A nanobody against a DUF4286 domain-containing protein from Endozoicomonas

The site on this Endozoicomonas DUF4286 domain-containing protein posed a mixed chemical problem. Its helices, strands and a loop placed aromatic and aliphatic groups among arginines and other polar side chains, so a binder had to cover greasy surface while leaving polar groups with partners. All structures and outcomes here came from computational prediction, and none was measured experimentally.

Target sequence: MIYEVNCMIPASRRDEFLGWLELHVKQLLRIDGFEDATISCLNEDERLPDEHAGFCVQYFLKDSSSFDHYLQEHASTMRQDGLNRFGSDLKIYRRLLSSPVFSSQ

Starting nanobody: QVQLVESGGGLVQPRGSLRLSCAASGFLEDVLGYSWYRQAPGKEREMVSTITVDGDPTNYSDSVKGRFTISRDNAKNTVYLHMNSLKPEDTAVYYCNAFDLLEDPWGQGTQVTVSS

Predicted complex (target, then binder):
Amino acid sequence: MIYEVNCMIPASRRDEFLGWLELHVKQLLRIDGFEDATISCLNEDERLPDEHAGFCVQYFLKDSSSFDHYLQEHASTMRQDGLNRFGSDLKIYRRLLSSPVFSSQ
Amino acid sequence: QVQLVESGGGLVQPRGSLRLSCAASGFLEDVLGYSWYRQAPGKEREMVSTITVDGDPTNYSDSVKGRFTISRDNAKNTVYLHMNSLKPEDTAVYYCNAFDLLEDPWGQGTQVTVSS
């Protein structure tokens, strides 16, 4: 299962946010069932405003019950730090993706 | 386009009780859970409690465990925070939030004041 988090932040805060985001992702990877993650830049996205930077985080989870555990036990606490640092400057939307139907690896 | 409206705040004496309500409306199909946060003057917003749309399990911050209970009325799309044994430290604006896939909706907050 893939938990995808798309983050959008004013361009003036890009480097501050990316530095925080890398540490935040490492913290989530300590949660049971979080196996790996990637951070990519959003190049084109209909929700990405002018003068903003965008990042797509993909978390690779063992199964859907691991996501349910995250939602129940961790999600509100892990979101608290980003809220307090970036406030309304940080906009987020999410997707839940099943296991890949094809992988070249 | 989830709207959240908090109510039930007020002035209460120490060791008193209060019930907060968060009425959810709009497009709720992508909402996976609800949380209460609070923010005291000059402090950061902190998580208080979380409930999933399935209604179980719940979660609580250590500062409120045993005193606060979160619940949900599915028929009314309303989340409650039952606060007991209130302390002056519980004085804050209480915010409702939804874990929504499409955005991060927040209510405008409801003030709780515990007199010292």
């Amino acid at each position: 299962m893939i938990y995808e988090v798309n983050c959008m932040i004013p361009a003036s805060r890009r480097d501050e946010f990316l530095g925080w985001l890398e540490l935040h992702v490492k913290q989530l990877l300590r949660i049971d069932g979080f196996e790996d993650a990637t951070i990519s830049c959003l190049n084109e996205d209909e929700r990405l405003p002018d003068e903003h930077a965008g990042f797509c985080v993909q978390y690779f989870l063992k199964d859907s019950s691991s996501f349910d555990h995250y939602l129940q036990e961790h999600a509100s606490t892990m979101r608290q730090d980003g809220l307090n640092r970036f406030g309304s400057d940080l906009k987020i939307y999410r997707r839940l993706l099943s296991s890949p139907v094809f992988s070249s690896q | 386009q989830v709207q959240l409206v908090e109510s039930g705040g007020g002035l209460v004496q120490p060791r008193g009780s209060l019930r907060l309500s968060c009425a959810a409306s709009g497009f709720l199909e992508d909402v996976l859970g609800y949380s209460w946060y609070r923010q005291a003057p000059g402090k950061e917003r902190e998580m208080v409690s979380t409930i999933t749309v399935d209604g179980d399990p719940t979660n609580y911050s250590d500062s409120v465990k045993g005193r606060f209970t979160i619940s949900r009325d599915n028929a009314k799309n309303t989340v409650y925070l039952h606060m007991n044994s209130l302390k002056p430290e519980d004085t804050a604006v209480y915010y409702c939030n939804a874990f929504d896939l499409l955005e991060d909706p927040w209510g405008q907050g409801t003030q709780v004041t515990v007199s010292s």

Residues are numbered sequentially along each chain, not by an antibody scheme. Each variant was made from and compared with the template, the best design up to that point. All swaps were in the nanobody.

Variant 1. The CDR3 swap p.Phe99Glu was predicted to be severely damaging. Phe99 had lain against the target's Tyr3, Phe67, Leu71, Ala75, Arg79 and Arg94, and without it the complex could not be modelled reliably. Glutamate probably covered the nonpolar part of this pocket poorly.

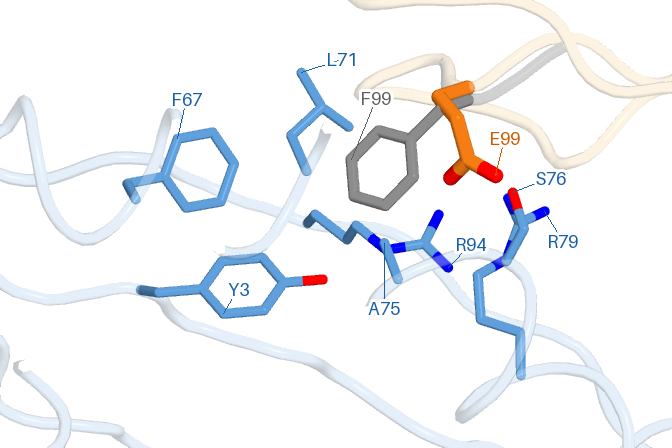
The p.Phe99Glu swap laid onto the template's pose near target Tyr3, Leu71, Arg79 and Arg94, with the old side chain gray, the new one orange and target residues blue. Here and below, any dashes link polar atoms that lie close in one sampled model; some don't hold up in repeat predictions, and the text doesn't count them.

Variant 2. In CDR2, p.Thr52Val was predicted to improve binding and became the template. Like threonine, valine rested on the target's helical Leu71 and Gln72, while binder Asn59 gained a hydrogen bond to the Gln72 backbone. Exchanging a hydroxyl for a methyl preserved the shape and plausibly suited the neighboring leucine better.

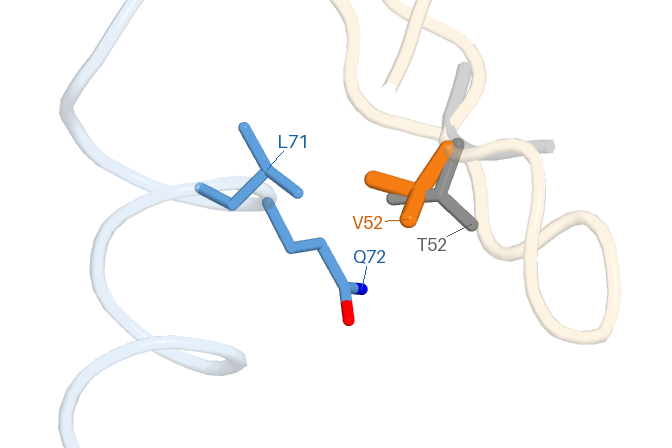
The p.Thr52Val swap beside target Leu71 and Gln72.

Variant 3. With p.Glu29Phe in CDR1, the nanobody was predicted to bind far more weakly. Glu29 had made no persistent contact with the target, yet the variant had no dependable pose. The contacts did not explain this result.

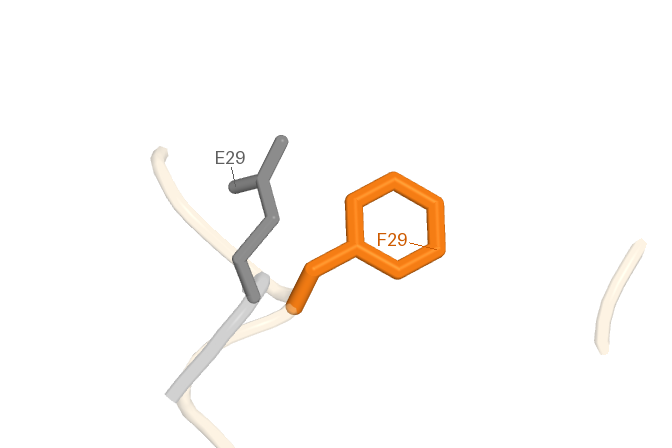
The p.Glu29Phe swap laid onto the template's pose, with no target residue near enough to draw.

Variant 4. The pair p.Pro57Leu/p.Phe99Glu was predicted to be tolerated, about level with the template, which was retained. In CDR2, Leu57 touched target Gln72 as proline had. Glu99 gave up the nonpolar contacts with Phe67, Leu71 and Ala75, but hydrogen-bonded to Tyr3 and formed salt bridges with Arg79 and Arg94. Elsewhere, binder Asn59 added contacts, Thr50 lost its bond to target Ser76, and Asp54 approached the like-charged target Asp68. Charge pairing may have replaced ring packing, though why it did not in variant 1 was unclear.

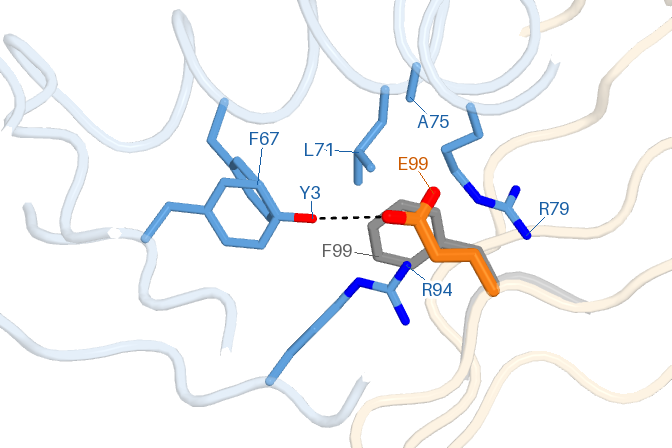
The p.Phe99Glu swap among target Tyr3, Leu71, Arg79 and Arg94.

Variant 5. Combining p.Phe99Asn/p.Glu103Asp in CDR3 was expected to reduce affinity sharply. No reliable pose emerged. Asparagine offered neither a ring nor a negative charge for the pocket, while Glu103 had only grazed target Arg47, Ile92 and Arg94. The two effects could not be separated.

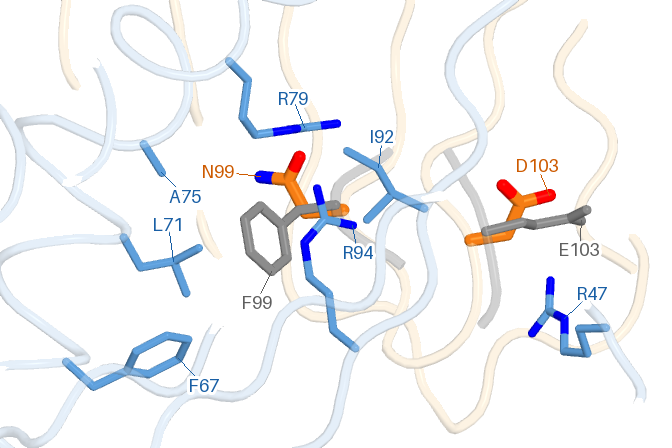
The p.Phe99Asn/p.Glu103Asp swaps laid onto the template's pose near target Arg47, Leu71, Arg79 and Arg94.

Variant 6. The p.Phe99Trp variant underperformed badly in silico. Tryptophan kept contact with target Leu71, Ala75, Arg79 and Arg94 and reached Tyr70, but lost Tyr3 and Phe67. Framework Tyr37 of the binder also left Ser76 and Gln80 for Leu83, losing a hydrogen bond. The larger ring apparently disturbed how the nanobody sat on the helical surface.

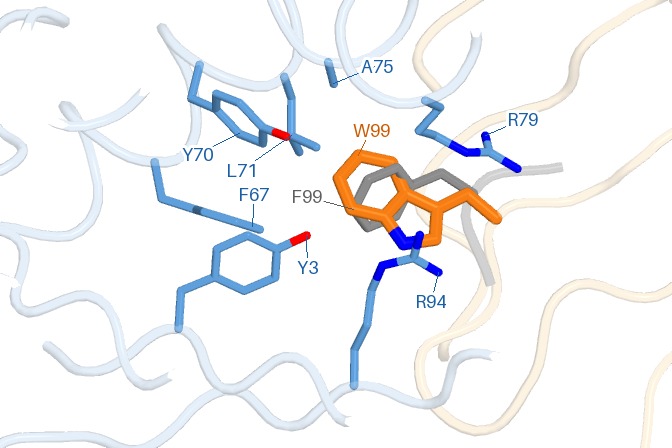
The p.Phe99Trp swap among target Tyr3, Phe67, Tyr70, Leu71 and Arg79.

Variant 7. Two CDR2 swaps, p.Pro57Asn/p.Asn59Trp, were predicted to impair binding greatly. Pro57 had rested on target Gln72 and Asn59 had hydrogen-bonded to its backbone, whereas the variant's placement was uncertain. Replacing a small amide with a bulky ring may have mattered, but neither swap was isolated.

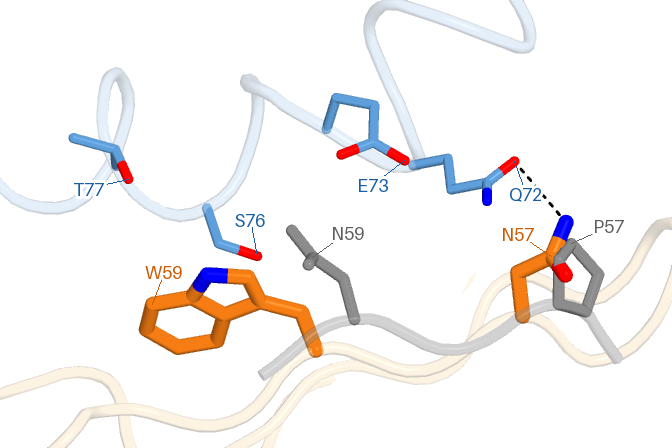
The p.Pro57Asn/p.Asn59Trp swaps near target Gln72, Glu73, Ser76 and Thr77.

Variant 8. In CDR3, p.Leu102Glu/p.Glu103Gly outperformed the template in silico and replaced it, with Val52 carried along. Leu102 had bonded to the target's loop residue Arg47 through its backbone, and Glu102 instead formed a salt bridge with it. Where Glu103 had made only glancing contacts, Gly103 hydrogen-bonded to the Ile92 backbone and to Arg94. The acid seemed better placed, and glycine probably let the main chain approach the target strand, although credit belonged to the pair.

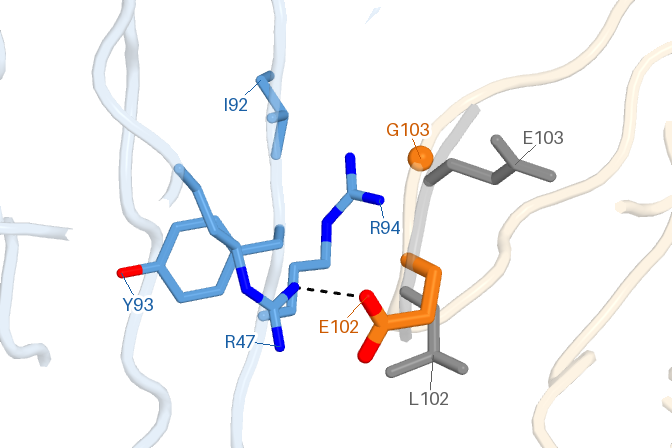
The p.Leu102Glu/p.Glu103Gly swaps beside target Arg47, Ile92, Tyr93 and Arg94.

Variant 9. A large loss of affinity was expected for p.Asp104Tyr in CDR3. In the template, Asp104 formed salt bridges with both Arg79 and Arg94 of the target. Tyrosine gave no trustworthy pose, probably because a bulky, neutral ring could not balance two positive charges.

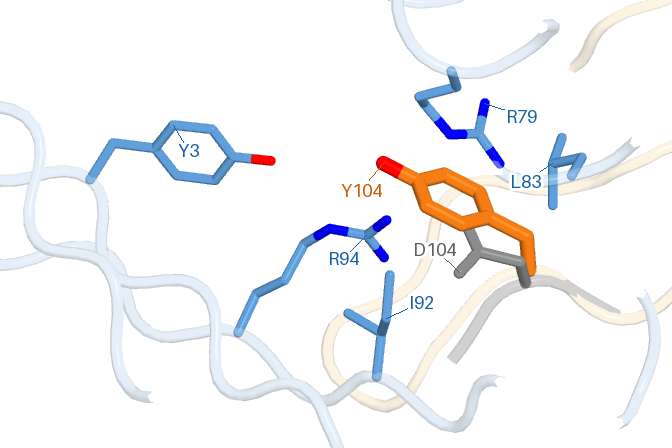
The p.Asp104Tyr swap laid onto the template's pose near target Arg79, Leu83 and Arg94.

Variant 10. The p.Asn59Tyr/p.Asn97Gly variant was predicted to bind much more weakly. Tyr59 leaned on target Gln72 and Glu73 without asparagine's hydrogen bonds to their backbones. In CDR3, Gly97 had no side chain to maintain the bond to Arg79. Either loss of polar pairing could have been responsible.

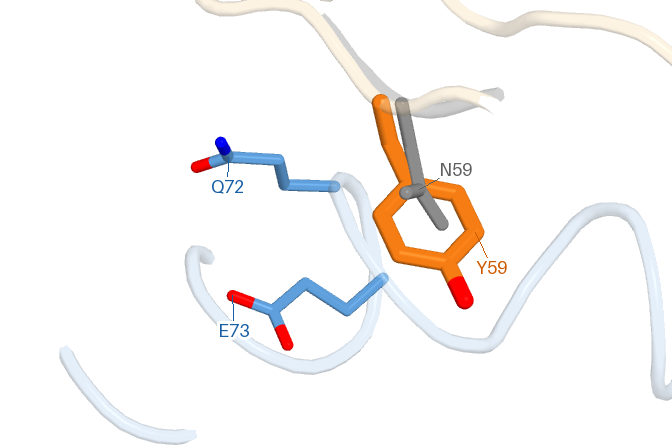
The p.Asn59Tyr swap beside target Gln72 and Glu73.

Variant 11. On its own, p.Phe99Val was predicted to be highly damaging. The template's ring spanned target Tyr3, Leu71, Ala75 and both pocket arginines, but valine yielded no credible complex. Though hydrophobic, it was probably too short to bridge them.

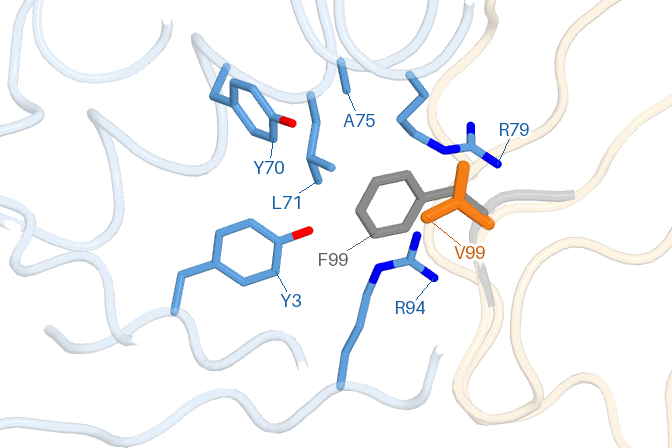
The p.Phe99Val swap laid onto the template's pose near target Tyr3, Leu71, Ala75 and Arg79.

Variant 12. With p.Phe99His, the design fell far below the template in silico. Its pose was unreliable even though a ring remained. Histidine, smaller and more polar, presumably matched target Leu71 and Ala75 less well and brought no negative charge for the arginines.

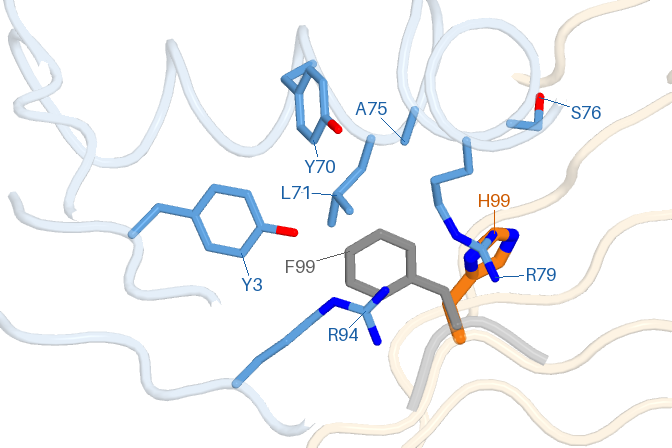
The p.Phe99His swap laid onto the template's pose near target Leu71, Ala75, Arg79 and Arg94.

Variant 13. Alone, p.Pro57Leu was predicted to be tolerated, with no clear gain, so the template kept proline. Leucine took over the contact with target Gln72, and binder Phe99 regained a contact with Phe67. Either nonpolar side chain seemed adequate here, and this neutral result did not explain why Glu99 was accommodated in variant 4.

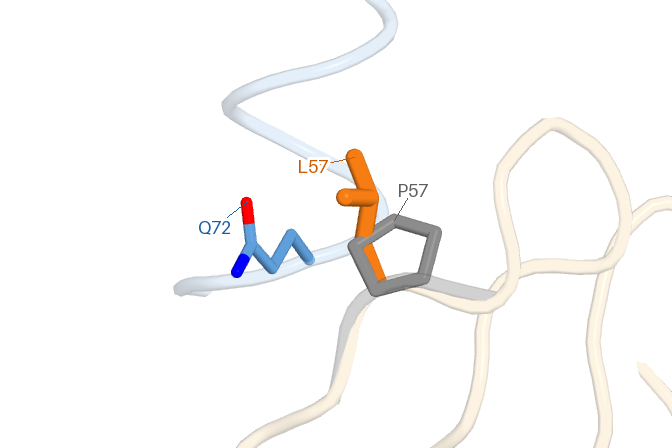
The p.Pro57Leu swap beside target Gln72.

Variant 14. The CDR3 pair p.Phe99Leu/p.Glu102Phe was predicted to impair binding severely. It removed both the pocket ring and the acid paired with target Arg47, and no convincing pose remained. Leucine lacked a flat aromatic face and phenylalanine could not form a salt bridge, so either might have contributed.

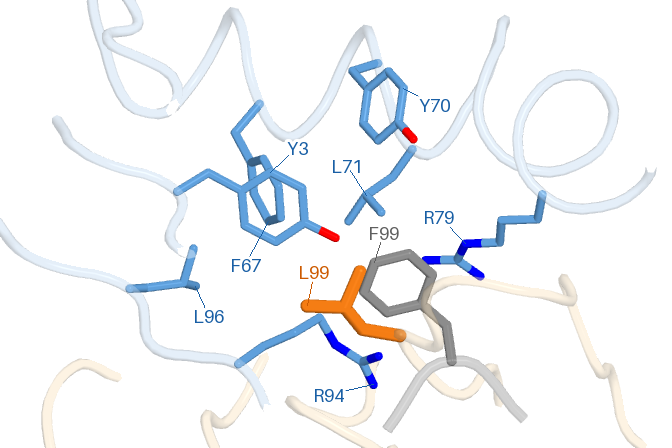
The p.Phe99Leu swap near target Tyr3, Leu71, Arg79 and Arg94.

Variant 15. For p.Phe99Gly/p.Leu101Ile, affinity was expected to drop steeply. Leu101, also in CDR3, had paired backbones with target Arg94 and lain against it and Leu96. The variant could not be placed with confidence. Glycine would have emptied the pocket and isoleucine's branching might have disturbed the pairing, but their shares were unknown.

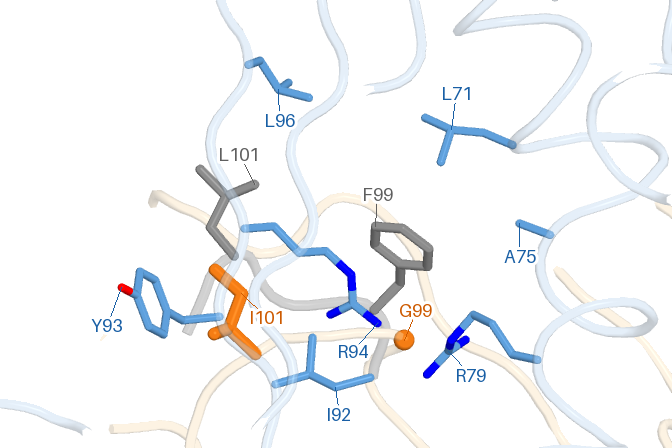
The p.Phe99Gly/p.Leu101Ile swaps laid onto the template's pose near target Leu71, Arg79, Arg94 and Leu96.

Variant 16. The single swap p.Gly103Thr underperformed by a wide margin in silico. Threonine only brushed target Ile92 and Arg94, losing glycine's backbone hydrogen bonds, and binder Asp104 lost its salt bridge to Arg94. As with the original glutamate, a side chain here appeared to hold the loop away from the strand.

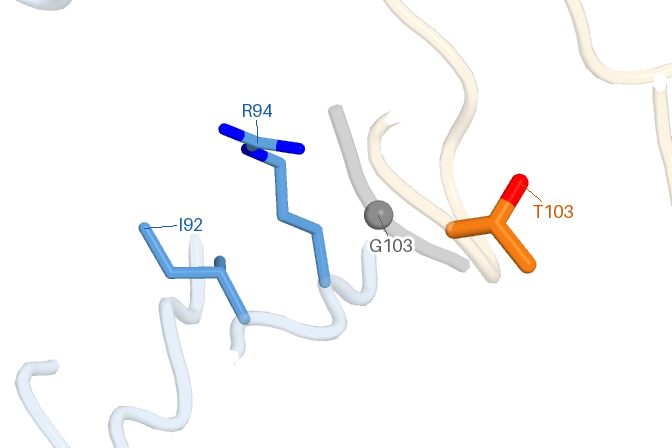
The p.Gly103Thr swap beside target Ile92 and Arg94.

The best design was variant 8, carrying p.Thr52Val/p.Leu102Glu/p.Glu103Gly. It was predicted to bind far more tightly than the starting nanobody, with a confidently modelled interface.

Final nanobody: QVQLVESGGGLVQPRGSLRLSCAASGFLEDVLGYSWYRQAPGKEREMVSTIVVDGDPTNYSDSVKGRFTISRDNAKNTVYLHMNSLKPEDTAVYYCNAFDLEGDPWGQGTQVTVSS

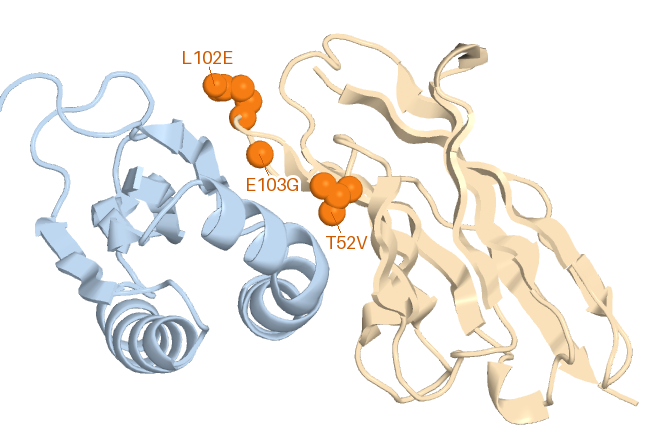
The whole final complex, with the target pale blue, the binder pale orange and side chains that differ from the start as orange spheres.

The predictions favored a CDR3 that combined shape with charge. Phe99 filled the pocket formed by target Tyr3, Leu71, Ala75, Arg79 and Arg94. Acids at binder positions 102 and 104 met the three target arginines, Asn97 bonded to Arg79, and Leu101 and Gly103 paired their backbones with the strand. Against the helical surface, the models favored a small nonpolar Val52, retained the hydrogen-bonding Asn59 and accepted proline or leucine at 57. Binder Leu32, Tyr37, Met47, Thr50 and Trp106 also contacted the target but were never varied.

The predictions argued against replacing Phe99, whether with a smaller side chain or a larger ring, and glutamate broke even only alongside Leu57. They also disfavored threonine at 103, tyrosine at 104 and, for unexplained reasons, phenylalanine at 29. Aromatics at 59 and 102 fared poorly too, though they were tried only with other swaps.